# Designing an antibody against a muconolactone isomerase domain protein

The target is a small bacterial protein containing a muconolactone isomerase domain. The site in question takes in a helix, the loop that follows it, neighboring strands and part of a second helix.

Target sequence: MILLGISKYPMQSAKEVAKRVMEIPRLPDNIKGKGNYAYTTKEGSVGLVIYEFDSSKADEAIEQINGAYWRFYDVPGLSYELIHCSKARDAAKRFLELS

The binder is an antibody Fv, the paired variable domains of a heavy and a light chain.

Starting design: VH: QVQLVQSGAEVKKPGSSVKVSCKASGGTSDPYAISWVRQAPGQGLEWMGWIIVISGKANYAQKFQGRVIITADESSNTAYMELNSLKSEDTAVYYCAKETPVGDDDDPLFRTYALGIWGQGTMVTVSS VL: DIVLTQTPLSLPVSLGDQASISCRSSQSLLDSDRGAVLHWYLQKPGQSPKLLIYKISNRASGVPDRFSGSGSGTDFTLKISRVEAEDLGVYFCSQETRTMEYTFGAGTKLELK

Folding the sequences together gives this model.
Amino acid sequence: MILLGISKYPMQSAKEVAKRVMEIPRLPDNIKGKGNYAYTTKEGSVGLVIYEFDSSKADEAIEQINGAYWRFYDVPGLSYELIHCSKARDAAKRFLELS
Amino acid sequence: QVQLVQSGAEVKKPGSSVKVSCKASGGTSDPYAISWVRQAPGQGLEWMGWIIVISGKANYAQKFQGRVIITADESSNTAYMELNSLKSEDTAVYYCAKETPVGDDDDPLFRTYALGIWGQGTMVTVSS
Amino acid sequence: DIVLTQTPLSLPVSLGDQASISCRSSQSLLDSDRGAVLHWYLQKPGQSPKLLIYKISNRASGVPDRFSGSGSGTDFTLKISRVEAEDLGVYFCSQETRTMEYTFGAGTKLELK
């Protein structure tokens, strides 16, 4: 199962985010990181993290990932989303039928 | 090339306190944590706690909770360990060590640490 | 908490011998809820401890390839293929938790016969 984490925060919150990043426990070994990317806009920073885990344990994994993001809940202007994604080739296979 | 330099040896009486300093030099702008580890004469290593220098947040081993205070001064890159109500059993060499990221560390949520850089140690002797 | 048990506590060797040091944890380090990892440290006489092996099998910078680590679950081993005089000292295994907390084994003293 693939989960995309999107976090956004204004630049005035960047120092508080940096302080808290090291305080967060690392995720359990059943959750794999598949990419960690960031970009900046006029409104602030956007972070993108891709998580992969066994779908049979998805409830536990999602709870752990949410728990990590909740460590930032009172950082001014910070928000996040967790989005379930398919690999592009798996989505394309659903549209392409073998004749 | 981070180096950790600790304050000098101390002789203390039972019931008193000791405060050991650990200055990081040759450093990095990245956030880092300092752990404190002690070693009684002829004995093994005992982890006491850590501090994240930029935030001042500390975490303590249960054995030392209530007796140890770990602090930091970010502006001077110095961490401190204060141990109160000293007993003869507290006679030990006290080390500071920097938590060093090891392996693939692109993401804080997956980063592993080890004690990669150690200070020279500070002998604290508690005698009546 | 996890207890790390090292065997032997003292390992007399001759130079050139192969040496093997065991570290056993009271609970599996592969348990996903714990997420703990195992490291090895060497403390030479009169010196501070130094990181030797991280994450079971990875050599720290400057560590010769005669050192190797292995294991999984509860059982971990450090091997030295040919002991040199500079390898003498006390070897500690340790676990590092998801919150950067540490537990150390009691140590194994590698010493000349």

Residues are numbered sequentially along each chain, not by an antibody numbering scheme. All structures and outcomes here are computed predictions about the interface, not measurements.

At the start, heavy CDR-H2 sits against the target's helix around Lys19, Met22 and Glu23. Heavy CDR-H3 reaches toward the target's Leu27 and Tyr51, while light CDR-L1 and CDR-L3 meet the target loop at Arg26.

## Light Thr97 to Leu and Arg98 to Lys

For the candidate combining light Thr97 to Leu with Arg98 to Lys, the predicted strength of binding shrinks sharply. Both original CDR-L3 residues hydrogen-bond to the target's Arg26, and light Arg98 also lies against the target's Pro25 and Pro28. The substituted antibody cannot be placed reliably on the target. Lysine keeps the charge but lacks arginine's flat guanidinium group, which may matter, although either substitution could be responsible.

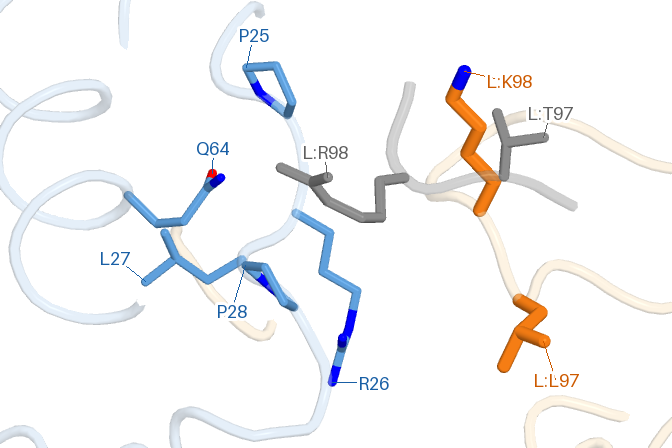
Light Thr97 to Leu and Arg98 to Lys near the target's Pro25, Arg26 and Pro28, with old side chains in gray, new ones in orange and target residues in blue. The close-ups each come from a single predicted structure, whose polar contacts are dashed; the text goes by what most predictions agree on, which may be fewer bonds.

## Light Arg98 to Trp

When light Arg98 to Trp is applied alone, contact with the target should weaken greatly. Again no trustworthy bound arrangement emerges. The arginine side chain donates a hydrogen bond to the backbone of the target's Arg26, and a bulky, rigid indole probably cannot reproduce that geometry.

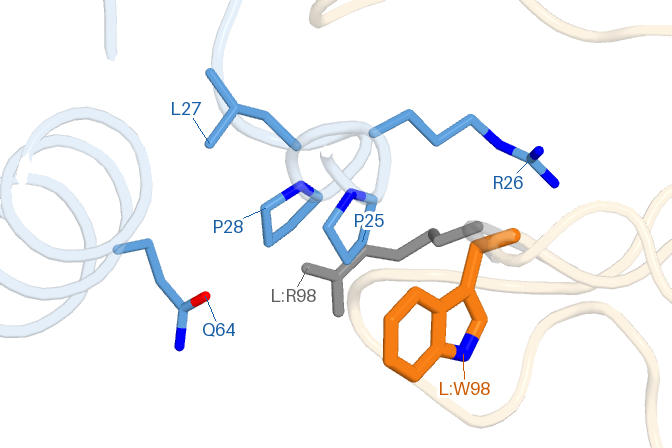
Light Arg98 to Trp beside the target's Pro25, Arg26, Leu27 and Pro28.

## Heavy Pro108 to Asp and light Arg98 to Leu

After heavy Pro108 to Asp and light Arg98 to Leu, the binder is expected to show a large loss in affinity relative to the best design so far. Its position on the target becomes uncertain. Leucine has no side-chain donor for the target's Arg26 backbone, and aspartate puts a charge where proline touched the target's nonpolar Val21. Both are plausible costs, and this candidate cannot separate them.

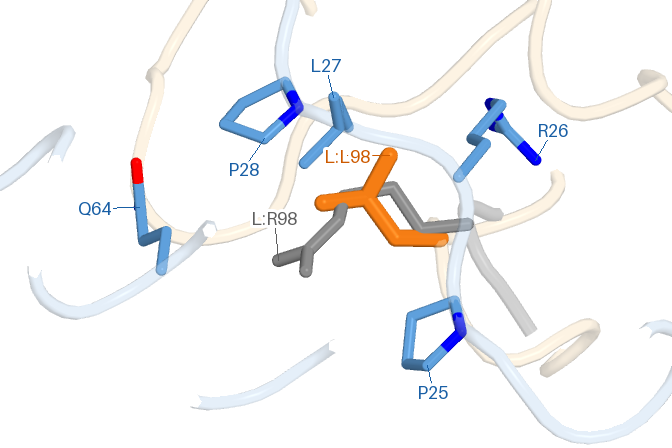
Light Arg98 to Leu beside the target's Pro25, Arg26 and Pro28.

## Heavy Leu109 to Phe

The heavy Leu109 to Phe candidate's predicted binding parallels the best design so far. In CDR-H3, the leucine nestles among the target's Ile24, Leu27, Tyr51 and Ala68, with a backbone hydrogen bond to Leu27. Phenylalanine keeps all this and also reaches the target's Tyr69 and Phe72. The hydrophobic patch appears to have room for a ring, but with no clear gain the starting design stays.

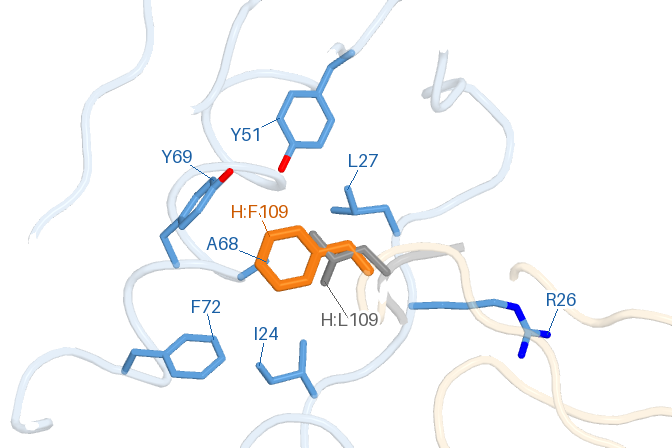
Heavy Leu109 to Phe among the target's Ile24, Leu27, Tyr51, Ala68, Tyr69 and Phe72.

## Heavy Arg111 to Ile

For heavy Arg111 to Ile, the modelled strength of binding persists. Both side chains only graze the target's Arg26, which may be why losing the charge matters so little. The substitution is not kept.

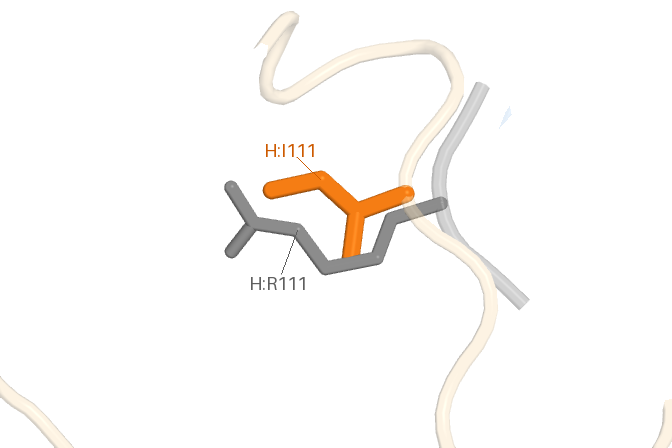
Heavy Arg111 to Ile, with no target residue near enough to draw.

## Heavy Ser55 to Glu and Asp106 to Glu

When heavy Ser55 to Glu and Asp106 to Glu are applied, contact with the target should weaken severely. Ser55, in CDR-H2, hydrogen-bonds to the target's Glu23, while heavy Asp106 only brushes the target's Asn36. The new complex is too uncertain to read contacts from. Repulsion between heavy Glu55 and the target's Glu23 is a likely explanation, though neither substitution is tested alone.

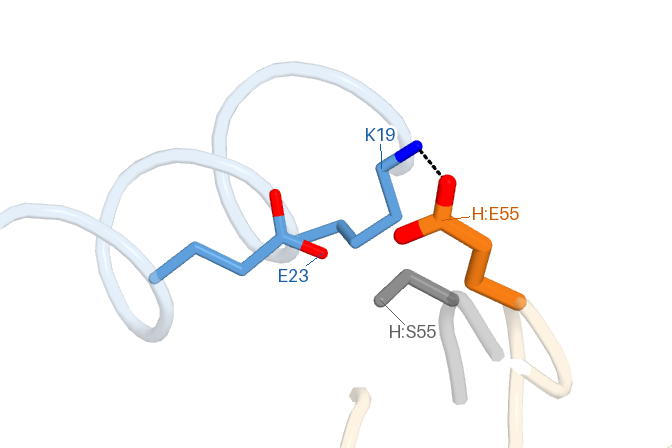
Heavy Ser55 to Glu near the target's Lys19 and Glu23.

## Heavy Asp107 to Ser

After heavy Asp107 to Ser, the binder shows a predicted gain in affinity, and this candidate becomes the best design so far. Both residues rest against the target's Asn36, so the contacts do not explain the gain. Perhaps a small, neutral side chain is easier to shield from water, or eases repulsion within this acidic stretch of CDR-H3.

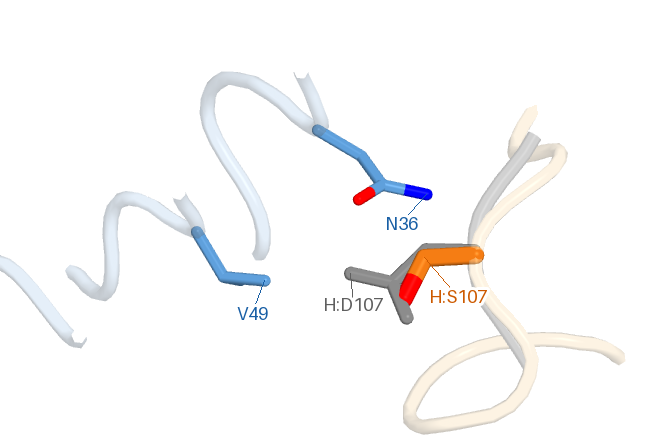
Heavy Asp107 to Ser near the target's Asn36 and Val49.

## Heavy Phe110 to His

The heavy Phe110 to His candidate's computed binding outperforms the best design so far, and it is carried forward. Phenylalanine lies against the target's Leu27, Ile31, Lys32, Gly33 and Tyr51. Histidine gives up Lys32 and Gly33 but adds a hydrogen bond to the backbone of Ile31. A polar ring seems to suit a spot where hydrophobic side chains meet available backbone.

Neighboring contacts shift too. Heavy Pro108 trades the target's Val21 for Asn36 and Val49, heavy Leu109 trades the target's Ile24 for Tyr69, and heavy Ser107 leaves the target's Asn36.

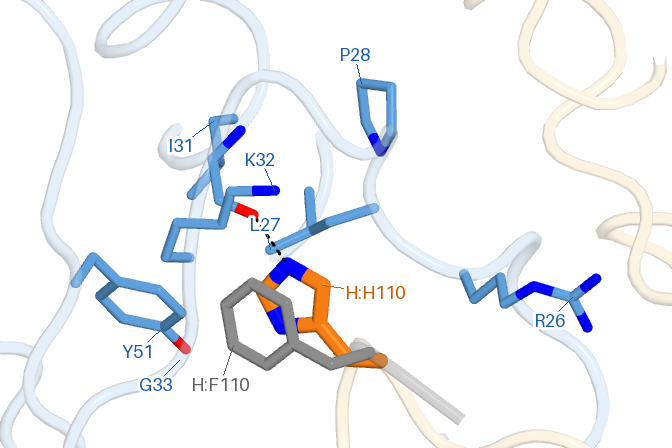
Heavy Phe110 to His among the target's Leu27, Ile31, Lys32, Gly33 and Tyr51.

## Light Asp33 to Asn

For light Asp33 to Asn, the predicted strength of binding shrinks, so the aspartate stays. Neither residue makes lasting contact with the target from this CDR-L1 position, and the only other change is that light Arg98 gains the target's Pro28. The contacts offer no explanation, although the charge might act at a distance or help shape the antibody loop.

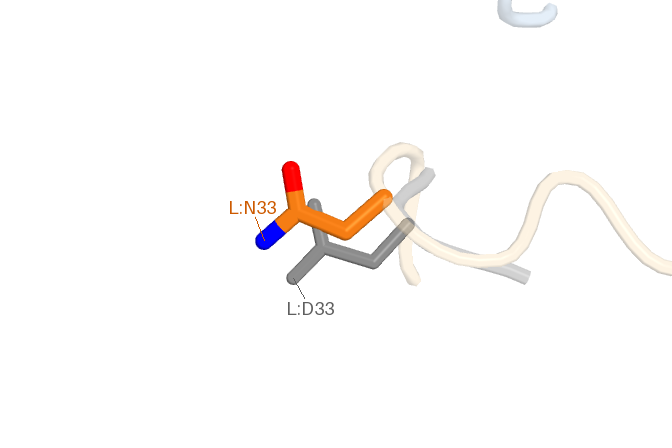
Light Asp33 to Asn, with no target residue within drawing range.

## Light Met100 to Arg

When light Met100 to Arg is applied, contact with the target should persist about unchanged. Methionine, in CDR-L3, leans on the target's Met22, and arginine keeps that contact while adding a hydrogen bond to its backbone. The cost of bringing a charge into the interface may offset the new bond. The best design so far keeps methionine.

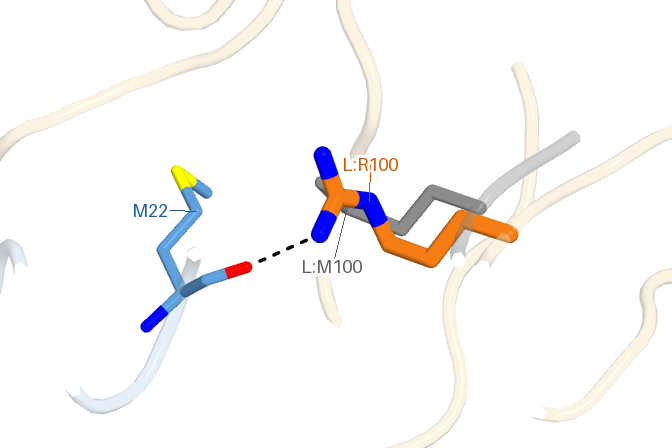
Light Met100 to Arg beside the target's Met22.

## Heavy Leu109 to Phe and light Met100 to Arg

After heavy Leu109 to Phe and light Met100 to Arg together, the binder is expected to show a gain in affinity, and both are carried forward. By now the leucine touches the target's Leu27, Tyr69 and Phe72. Phenylalanine extends this to Ile24 and Ala68 and keeps the backbone bond to Leu27. Light Arg100 trades methionine's nonpolar contact with the target's Met22 for a hydrogen bond to its backbone.

Each substitution was neutral alone, so they may work together. However, phenylalanine was tried before heavy Ser107 and His110 arrived, and it may simply fit the altered loop better.

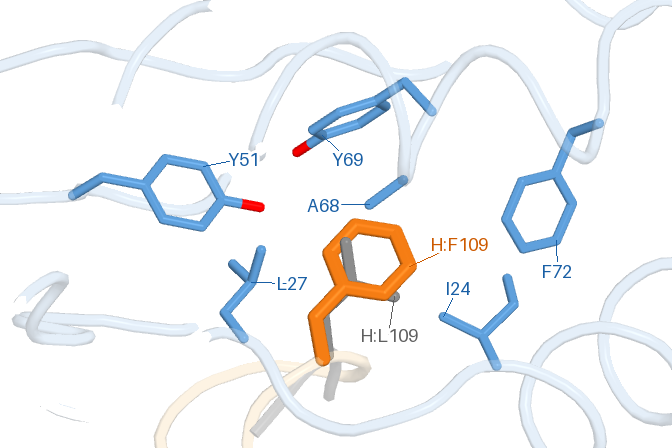
Heavy Leu109 to Phe against the target's Ile24, Leu27, Ala68, Tyr69 and Phe72.

## Light Gly35 to Asn

The light Gly35 to Asn candidate's modelled binding parallels the best design so far, and glycine stays. Asparagine retains this CDR-L1 position's backbone hydrogen bond to the target's Arg26, adds another to the backbone of Leu27, and touches Pro28 and Asp29. Meanwhile, light Arg98 loses the target's Pro28, so the new contacts may partly replace an existing one.

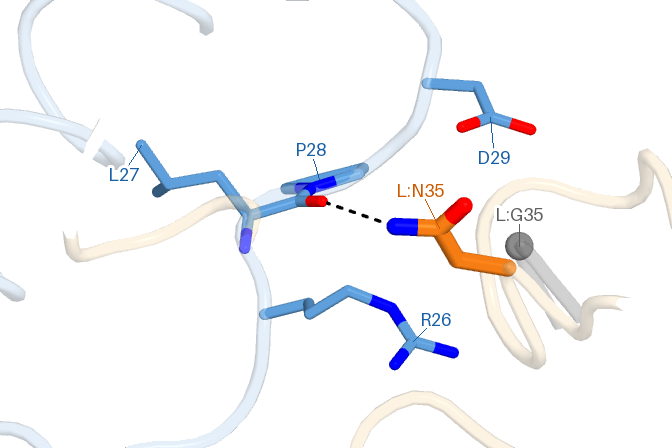
Light Gly35 to Asn along the target's Arg26, Leu27, Pro28 and Asp29.

## Light Leu29 to Gln

For light Leu29 to Gln, the computed strength of binding holds steady. Leucine only skims the target's Asp29, and glutamine makes no consistent contact, so this CDR-L1 position probably contributes little directly. The substitution is set aside.

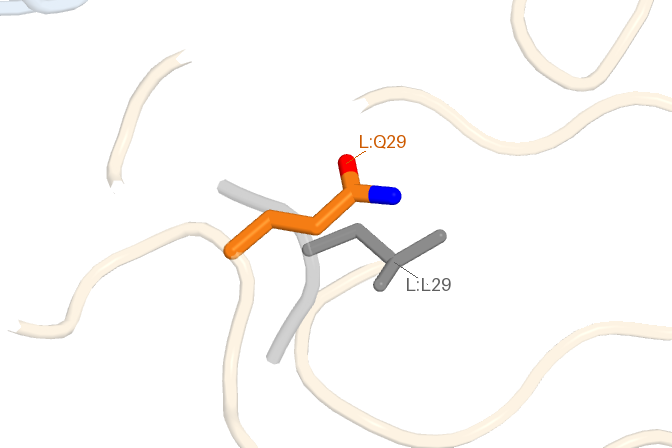
Light Leu29 to Gln, with no target residue close enough to show.

## Heavy Ser55 to Gly and Tyr113 to Phe

When heavy Ser55 to Gly and Tyr113 to Phe are applied, contact with the target should stay much the same, and neither is kept. Glycine loses serine's hydrogen bond to the target's Glu23 and most of its contact with Lys19. Phenylalanine has only a faint touch on the target's Met22, where tyrosine sat firmly. Heavy Pro31 also leaves that methionine, while heavy Phe109 gains the target's Tyr51.

The serine's bond thus looks dispensable. If heavy Glu55 caused the earlier loss, its charge or size is the likelier reason.

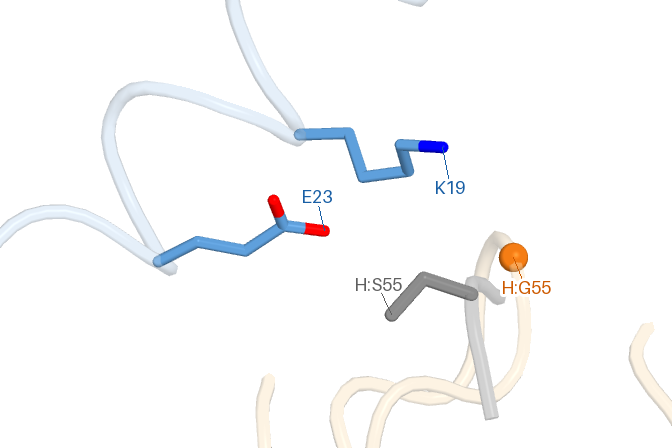
Heavy Ser55 to Gly near the target's Lys19 and Glu23.

## Heavy Phe109 to Leu and light Arg100 to Leu

After heavy Phe109 to Leu and light Arg100 to Leu, the binder shows a large predicted loss in affinity, and both are discarded. Heavy Leu109 holds on to the target's Leu27 and Tyr69 but loses Ile24, Ala68 and Phe72. Light Leu100 cannot make arginine's hydrogen bond and hardly reaches the target's Met22. Elsewhere, heavy Pro31 loses the target's Met22, and heavy Asp105 its bond to the target's Asn36. The drop probably reflects looser contact in several places.

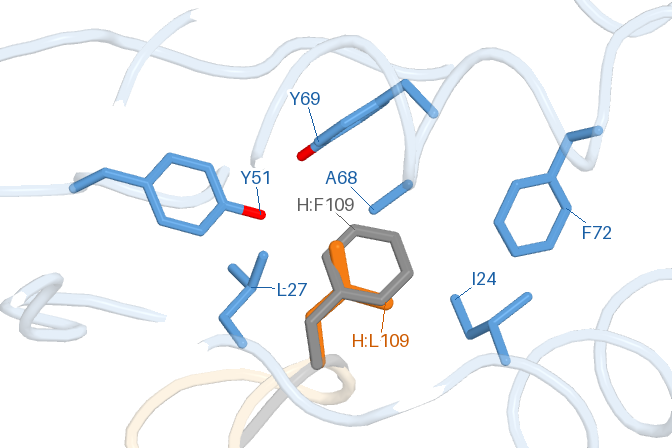
Heavy Phe109 to Leu among the target's Ile24, Leu27, Ala68, Tyr69 and Phe72.

## Heavy Arg111 to Tyr

The heavy Arg111 to Tyr candidate's expected binding matches the best design so far, and arginine stays. This position now bonds to the target's Arg26 through its backbone, which tyrosine preserves while touching the target's Val21 and hydrogen-bonding to Asn36. As with isoleucine earlier, the choice of side chain seems to matter little.

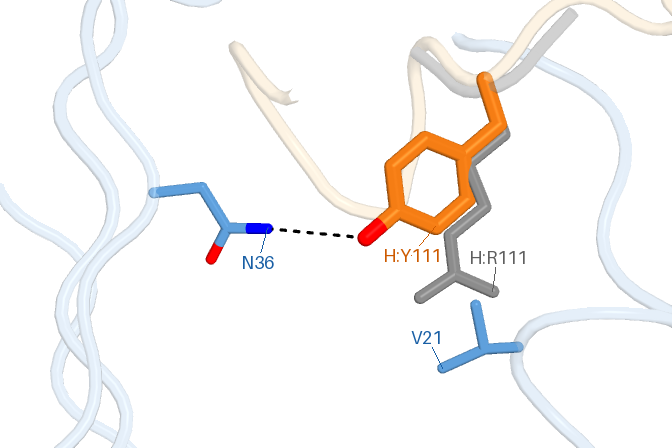
Heavy Arg111 to Tyr near the target's Val21 and Asn36.

## The final design

The best design overall carries heavy Asp107 to Ser, Leu109 to Phe and Phe110 to His, plus light Met100 to Arg. It is predicted to bind far better than the starting design, with a confidently modelled interface.

Final design: VH: QVQLVQSGAEVKKPGSSVKVSCKASGGTSDPYAISWVRQAPGQGLEWMGWIIVISGKANYAQKFQGRVIITADESSNTAYMELNSLKSEDTAVYYCAKETPVGDDDSPFHRTYALGIWGQGTMVTVSS VL: DIVLTQTPLSLPVSLGDQASISCRSSQSLLDSDRGAVLHWYLQKPGQSPKLLIYKISNRASGVPDRFSGSGSGTDFTLKISRVEAEDLGVYFCSQETRTREYTFGAGTKLELK

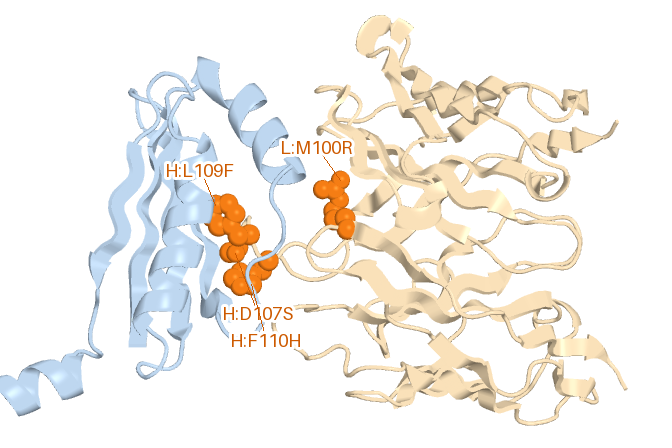
The final complex, with the target in pale blue, the binder in pale orange and side chains that differ from the start as orange spheres.

## What this target wants from a binder

The predictions favor a binder that grips the target loop around Arg26 and Leu27. Light Gly35, Glu96, Thr97 and Arg98 and heavy Arg111 all hydrogen-bond to the target's Arg26, and light Glu96 adds a salt bridge. Arginine looks especially important at light position 98, where every candidate replacing it fares far worse.

In heavy CDR-H3, they favor a small, neutral serine at 107 and a histidine at 110 that can bond to the target's Ile31 backbone. Phenylalanine at heavy 109 fills the target's hydrophobic patch from Ile24 and Leu27 to Phe72, and is favored in combination with light Arg100, which reaches the target's Met22 backbone.

The predictions argue against neutralizing light Asp33. Less certainly, because the substitutions came in pairs, they discourage acidic residues at heavy 55 and 108 and leucine at light 100. Extra contacts from light 35 or heavy 111 bring no predicted benefit.